Varying a nanobody against lactoylglutathione lyase

The starting design was a 116-residue nanobody modelled against an exposed strand of lactoylglutathione lyase from Enterobacterales. Nothing here was measured: structures and outcomes alike are computed predictions.

Target sequence: MRIAHIMLRVSNLTRSIKFYTEILNMDLLICKDFPNGKFTIAYVGYGGEFDGALIELTHNWEITEYEIGNGFGHIAIYTEDVFAICDKIILNGGNVVRMPGPKKYGETIIAFATDPDGYQIEFVEYKKTHSINRLNN

Starting nanobody: EVQLQASGGGLVQAGGSLRLSCAASRSIDDGYPSGWYRQAPGKQRELVASIVNDEFKKYPDSVKGRFAISRDNAENTVYLQMNSLKPEDTAVYYCNTRTEDLRLFWGQGTQVTVSS

Computed backbone of the complex, before any changes:
């Protein structure tokens, strides 16, 4: 079993697709209208359906704003360079709510941003460099 | 099942243009992605353009502003307009499409060679 997707309701689908695909460099796997229900869905993610969990972006055509409330935490994304992605978000008018730096109880670099609807995203450093190389040698 | 026929490759001088065509054997729902990929010798295959509907297009920085993807649904064909070609663009180009069952179909490659 694996997580197929997490769904987020978005007030402006084109804006959200551009954030996840152009700024966060995700792929758009589907964008389909459902006129009988007056909504559109898009799936975004890294690679295909089987390469990781997807984000479903759902836009109800008549809704222009959502209340997230206090129960939603965040989605976490691994990146090799947390500083670079935060700079890209800022350059494109996005919101970084916690600047890149080590987490309180560790050395891993993290940051927090919001998507266009205010959903929080944690960026977590993923080191390609094999620190295990020191252990394996 | 979908069969894809890629064409339009060839030899071109640097700064030149080419237009690649990817014809599908049947109509394809444009709510699913179609794309162009390339593979140079000794390198991994990389995305050069993708399209979902006519609105959502994606390009890597290496080709952004030079390449343009488009679709003609009446002809079941996806195009790649390649302008300001560089020797680094030399590769075999492949088209693909994803269908409603999320299956991925690939066309045969077409060679693009850019001479200096």
């Amino acid at each position: 079993m694996r997580i197929a997707h997490i769904m987020l309701r978005v007030s402006n689908l084109t804006r959200s697709i551009k954030f996840y695909t152009e700024i966060l460099n995700m792929d758009l796997l589907i964008c389909k209208d459902f006129p009988n229900g007056k909504f559109t869905i898009a799936y975004v993610g890294y690679g295909g359906e089987f390469d990781g969990a997807l984000i479903e972006l759902t836009h109800n055509w008549e809704i222009t704003e959502y209340e997230i409330g206090n129960g939603f935490g965040h989605i976490a994304i691994y990146t090799e360079d947390v500083f670079a992605i935060c700079d890209k978000i800022i350059l494109n008018g996005g919101n970084v709510v916690r600047m890149p730096g080590p987490k309180k109880y560790g050395e891993t670099i993290i940051a927090f941003a919001t998507d266009p609807d205010g959903y929080q995203i944690e960026f977590v450093e993923y080191k390609k460099t094999h620190s295990i190389n020191r252990l394996n040698n | 099942e979908v069969q894809l026929q890629a064409s339009g490759g060839g030899l071109v001088q640097a700064g030149g243009s080419l237009r690649l065509s990817c014809a599908a054997s049947r109509s394809i729902d444009d709510g699913y992605p179609s794309g162009w990929y390339r593979q140079a010798p000794g390198k991994q295959r990389e995305l050069v353009a993708s399209i979902v509907n006519d609105e959502f297009k994606k390009y890597p920085d290496s080709v952004k502003g030079r390449f343009a993807i488009s679709r003609d649904n009446a002809e079941n064909t996806v195009y790649l307009q390649m302008n300001s070609l560089k020797p680094e663009d030399t590769a075999v180009y492949y088209c693909n499409t994803r269908t409603e069952d999320l299956r991925l179909f690939w066309g045969q490659g077409t060679q693009v060679t850019v001479s200096s």

Numbering is sequential along each chain, without an antibody scheme. In the binder's CDR1, Gly31 formed a backbone hydrogen bond with target Cys31, Tyr32 and Pro33 rested on target Ile30 and Leu29, and Asp29 paired with target Lys32. In CDR2, Val52 touched target Leu28, while Phe56 covered target Thr14, Ile17 and Leu28. Binder Asn53, Glu55 and Lys58 added polar contacts. Each round swapped residues in the incumbent, the best design up to that point.

Carrying G31N+N53G, the first round's binder was predicted to bind much like the starting design. Binder Asn31 kept the backbone bond to target Cys31 and reached target Lys32, while Gly53 made no steady contact and binder Asp29 lost its salt bridge. Gains and losses may have cancelled, and neither swap was kept.

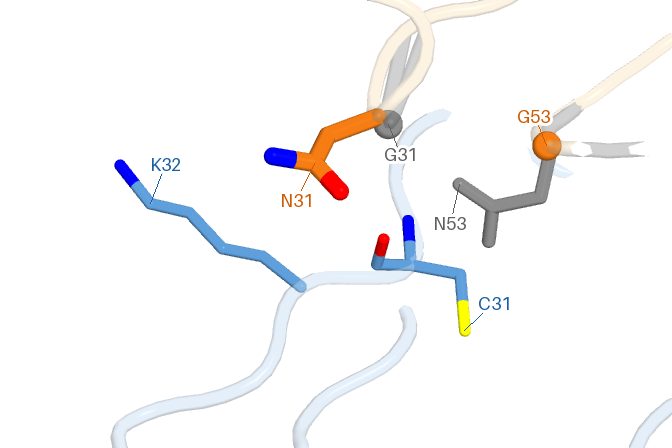
G31N+N53G beside target Cys31 and Lys32, with old side chains in gray, new ones in orange and target residues in blue. Each close-up shows one of several predicted models, with close polar atoms joined by dashes; some don't hold up in repeat predictions, and the text doesn't count them.

In round two, N53R was predicted to benefit binding, and it became the incumbent. Binder Asn53 had hydrogen-bonded to the backbone of target Cys31; arginine instead lay against that residue and formed a salt bridge with target Asp33. Its length, offering both a hydrocarbon stem and a charged tip, plausibly outweighed the loss of binder Glu55's bond to target Thr14.

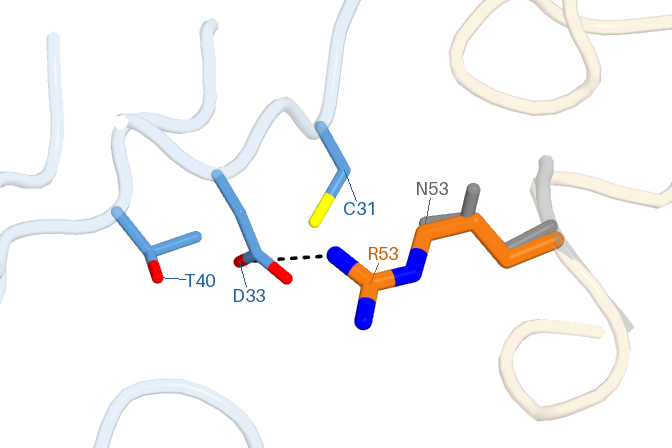
N53R with target Cys31, Asp33 and Thr40.

Against that baseline, V52W sharply lowered predicted affinity. Binder Val52 had nestled against target Leu28, but with tryptophan the complex could not be modelled with confidence. The large rings probably did not fit, though no reliable contacts were available to confirm this.

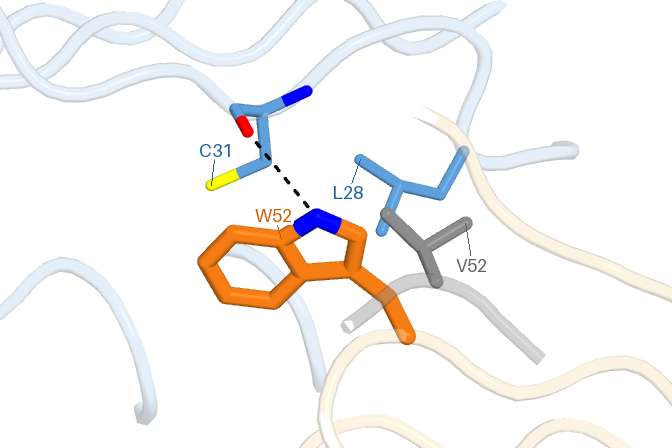
V52W with target Leu28 and Cys31.

The L104W variant was expected to gain affinity and was carried forward. In CDR3, Leu104 had made no steady contact, and tryptophan only grazed target Leu29. Binder Arg98 gained a bond to that residue's backbone, while binder Leu102 left target Ile30. The loop may have settled differently, but these small changes do not fully explain the gain.

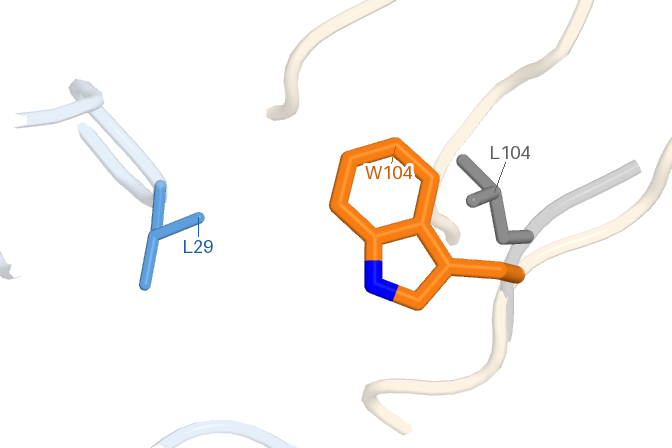
L104W with target Leu29.

The model suggested that G31N+R98M left affinity lower than before. Binder Met98 touched target Phe50 but gave up arginine's hydrogen bond to the backbone of target Leu29. Binder Asn31 again leaned on target Lys32, and Asp29 again lost its salt bridge. Either loss could have contributed, and the pair was dropped.

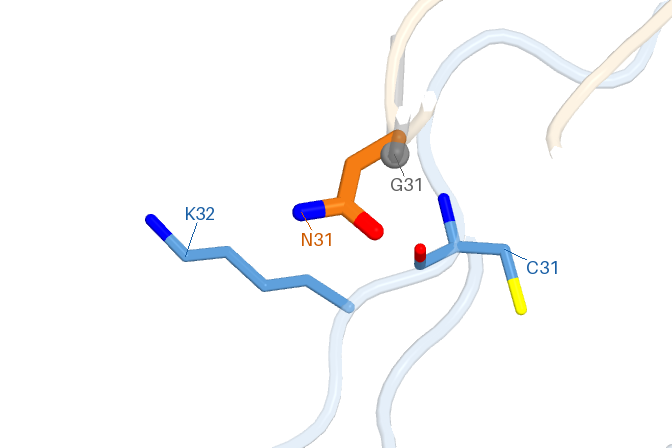
G31N with target Cys31 and Lys32.

With Y32T, the binder was probably weaker than the incumbent. Tyrosine and threonine both touched target Ile30, so the contacts alone do not explain the result. An aromatic ring may cover that hydrophobic side chain more fully, or better support the binder's own loop.

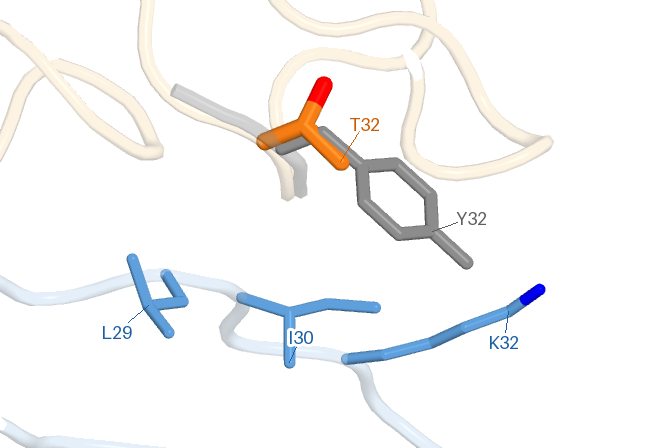
Y32T with target Leu29, Ile30 and Lys32.

In the next round, F56L was predicted to be detrimental. Leucine kept the contacts with target Ile17 and Leu28 and added Cys31, but no longer reached Thr14. This patch between helix and strand seemed to suit a broad ring better than a smaller, branched side chain.

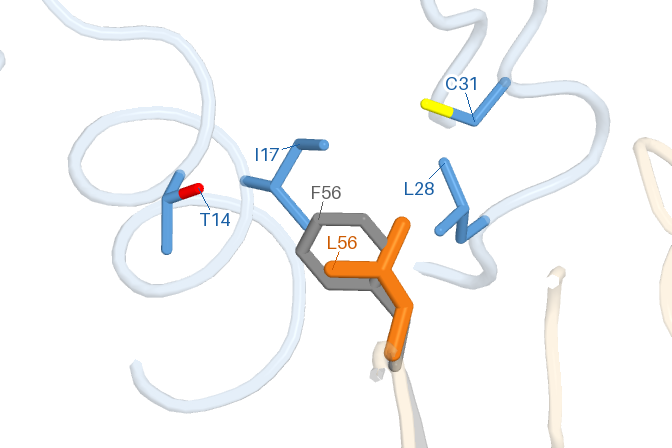
F56L with target Thr14, Ile17, Leu28 and Cys31.

Relative to the incumbent, P33R+R98V raised computed affinity, and both swaps were adopted. Binder Pro33 had simply rested on target Leu29. Arginine kept that contact, added a salt bridge to target Asp27 and formed a backbone hydrogen bond with Leu29; unlike proline, it has a backbone NH to donate. Binder Val98 lost the old arginine's hydrogen bond and only brushed target Leu29, while binder Leu102 gained contact with target Leu29 and Ile30. The credit could not be divided between the swaps.

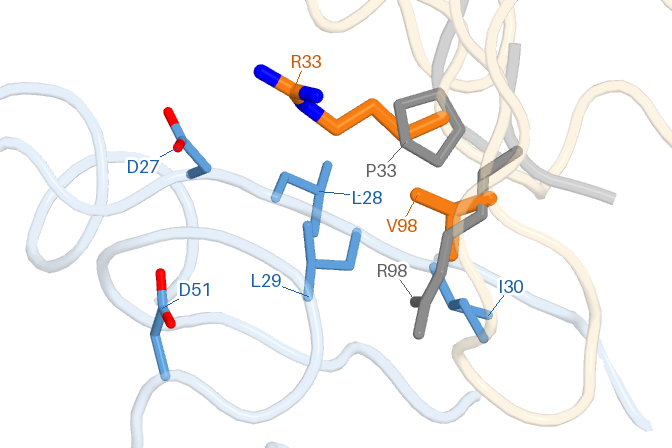
P33R+R98V with target Asp27, Leu28, Leu29, Ile30 and Asp51.

The D29E+L102K variant was expected to keep the incumbent's affinity. Binder Glu29 preserved the salt bridge to target Lys32. Binder Lys102 lost target Leu29 but still lay on Ile30, Tyr43 and Leu54, its long hydrocarbon stem presumably standing in for leucine. The incumbent stayed.

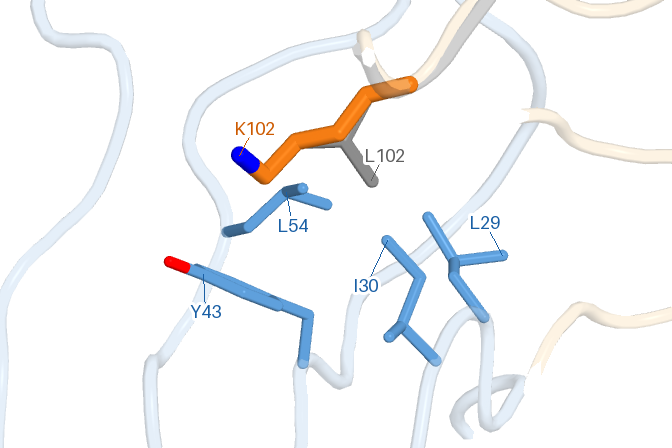
L102K with target Leu29, Ile30, Tyr43 and Leu54.

According to the model, R33E+R53K left affinity lower. Binder Lys53 reproduced arginine's contacts with target Cys31 and Asp33. Binder Glu33 kept the backbone bond to target Leu29 but lost the salt bridge and brought a negative charge near target Asp27. Repulsion was a plausible cause, although neither swap was tested alone.

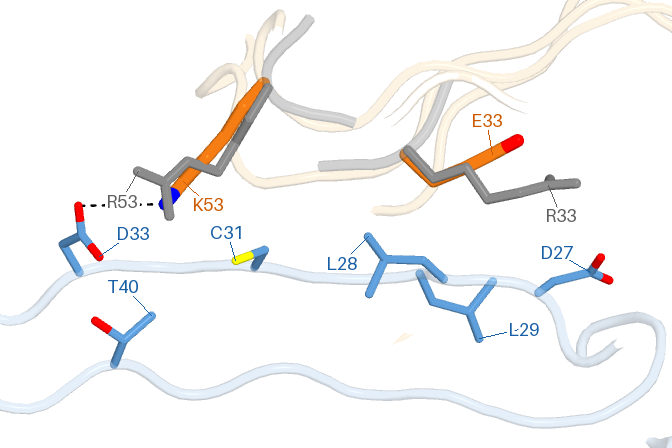
R33E+R53K with target Asp27, Leu28, Leu29, Cys31, Asp33 and Thr40.

Carrying R33F, the binder was probably no stronger or weaker than the incumbent, which stayed. Phenylalanine gave up the salt bridge to target Asp27, yet retained both the packing and the backbone bond with target Leu29. A positive charge therefore appeared dispensable here, at least with an aromatic ring in its place.

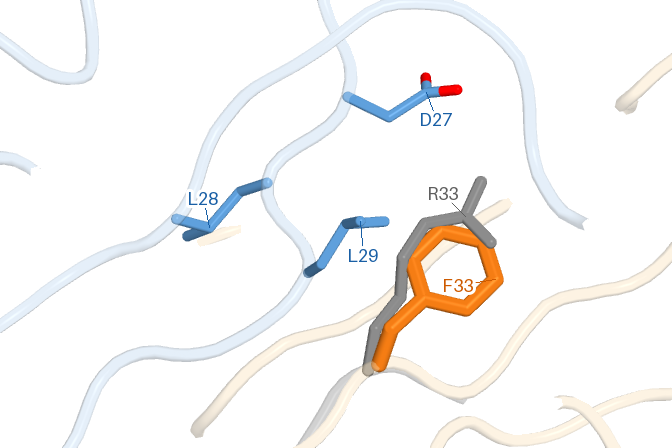
R33F with target Asp27, Leu28 and Leu29.

R53M was predicted to be neutral for binding and was not adopted. Methionine could not form arginine's salt bridge with target Asp33, but still lay against target Cys31. The earlier gain at this position may thus have owed more to a long side chain's packing than to charge.

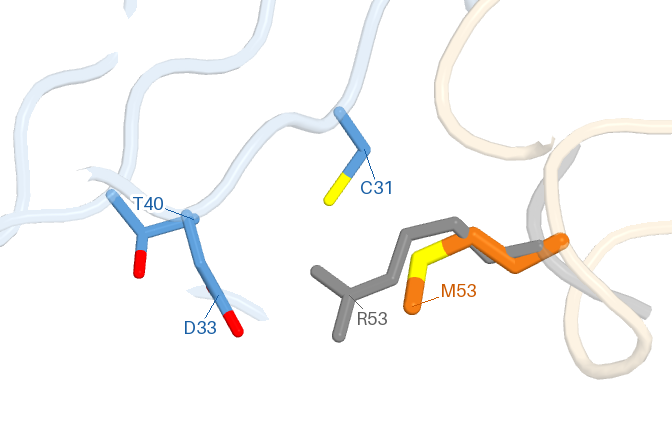
R53M with target Cys31, Asp33 and Thr40.

With the incumbent as the baseline, W104P lowered predicted affinity. By this stage, binder Trp104 lay across target Leu29, Gly48 and Glu49, with a backbone hydrogen bond to Glu49. Proline scarcely reached Glu49, and binder Leu102 lost target Leu54. That hydrogen bond had also vanished in the two preceding rounds without apparent cost, so lost packing or an altered loop shape was the likelier explanation.

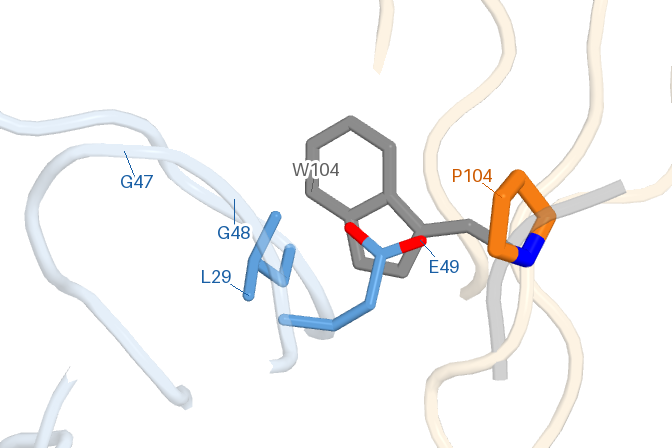
W104P with target Leu29, Gly47, Gly48 and Glu49.

The F56V+L102Y variant was expected to lose affinity. Binder Val56 held target Leu28 but no longer reached Ile17. Binder Tyr102 gained a hydrogen bond to target Tyr43 while losing Leu29 and Leu54. Both swaps gave up hydrophobic contacts, and the result agreed with the earlier cost of shrinking Phe56 without isolating it.

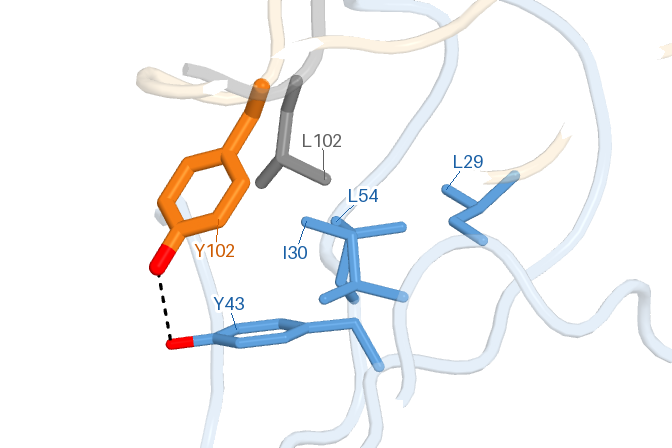
L102Y with target Leu29, Ile30, Tyr43 and Leu54.

The model put affinity far lower after R33M+V98D. Binder Met33 kept the same contacts with target Leu29 that phenylalanine had. Binder Asp98 placed a charge at the fringe of hydrophobic target Leu29 and Ile30, and binder Leu102 lost target Leu29 and Leu54. An acid with no partner there was the stronger suspect, though the pairing left this unproven.

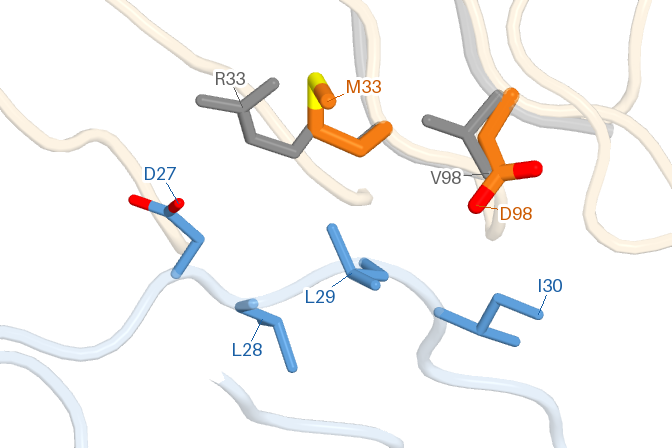
R33M+V98D with target Asp27, Leu28, Leu29 and Ile30.

With V52I+T99P, the binder was probably much weaker than the incumbent. Binder Ile52 added target Leu29 and Ile30 to valine's contacts with Leu28 and Cys31. Binder Pro99, like threonine, only skimmed target Ile30, and binder Trp104 lost target Leu29. Extra contacts need not mean a better fit: isoleucine may have crowded the strand, or proline may have distorted CDR3.

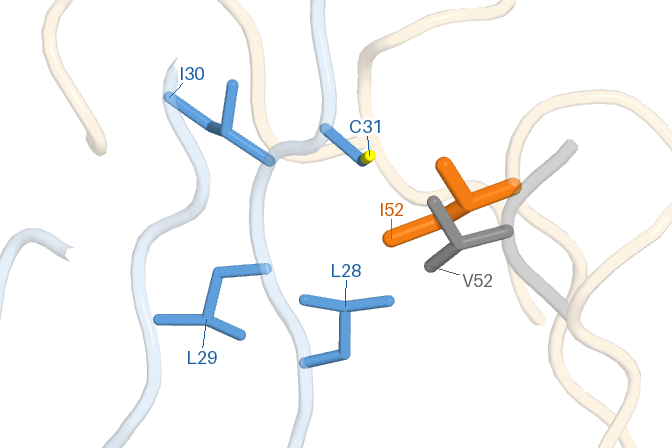
V52I with target Leu28, Leu29, Ile30 and Cys31.

K58S was predicted to leave binding about unchanged, so the incumbent stayed. Binder Lys58 had hydrogen-bonded to target Asn25 and the backbone of Met26 and formed a salt bridge with Asp27, whereas serine made no steady contact. Such polar links may gain little over the interactions with water that they replace.

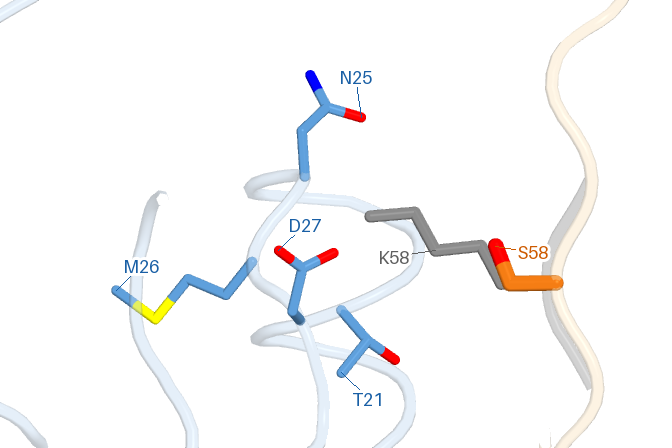
K58S with target Thr21, Asn25, Met26 and Asp27.

The best design overall carried P33R+N53R+R98V+L104W. It was predicted to bind far better than the starting nanobody, with moderate confidence in the modelled interface.

Final nanobody: EVQLQASGGGLVQAGGSLRLSCAASRSIDDGYRSGWYRQAPGKQRELVASIVRDEFKKYPDSVKGRFAISRDNAENTVYLQMNSLKPEDTAVYYCNTVTEDLRWFWGQGTQVTVSS

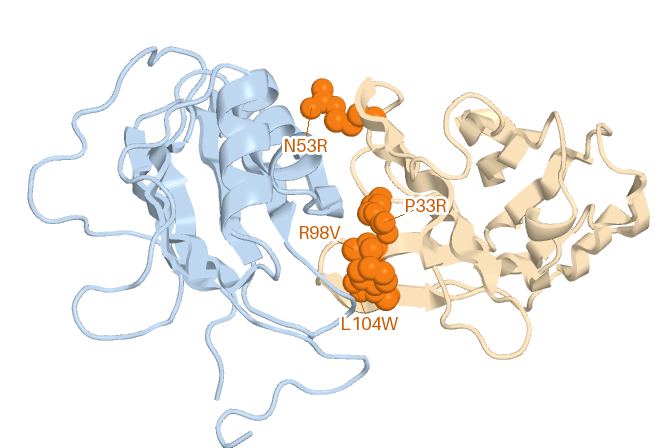
The final complex, with the target in pale blue, the binder in pale orange and side chains that differ from the start as orange spheres.

For this target, the predictions favored a binder that makes backbone hydrogen bonds to target Leu29 and Cys31, through binder positions 33 and 31, and covers the hydrophobic side chains around them. They favored aromatic residues at three binder sites: Tyr32 over target Ile30, Phe56 over target Ile17 and Leu28, and Trp104 between target Leu29 and the Gly48–Glu49 loop. Position 52 did best with compact valine, position 53 with a long arginine or methionine against target Cys31, and position 33 with arginine or phenylalanine. Leucine at 102 covered the patch around target Ile30, Tyr43 and Leu54, where lysine also appeared tolerable.

The salt bridges from binder positions 33, 53 and 58 each seemed dispensable. The predictions argued against tryptophan at 52, smaller residues in place of Tyr32 or Phe56, and proline at 104. Less certainly, because these swaps came in pairs, they also disfavored acids at 33 or 98, isoleucine at 52 and proline at 99.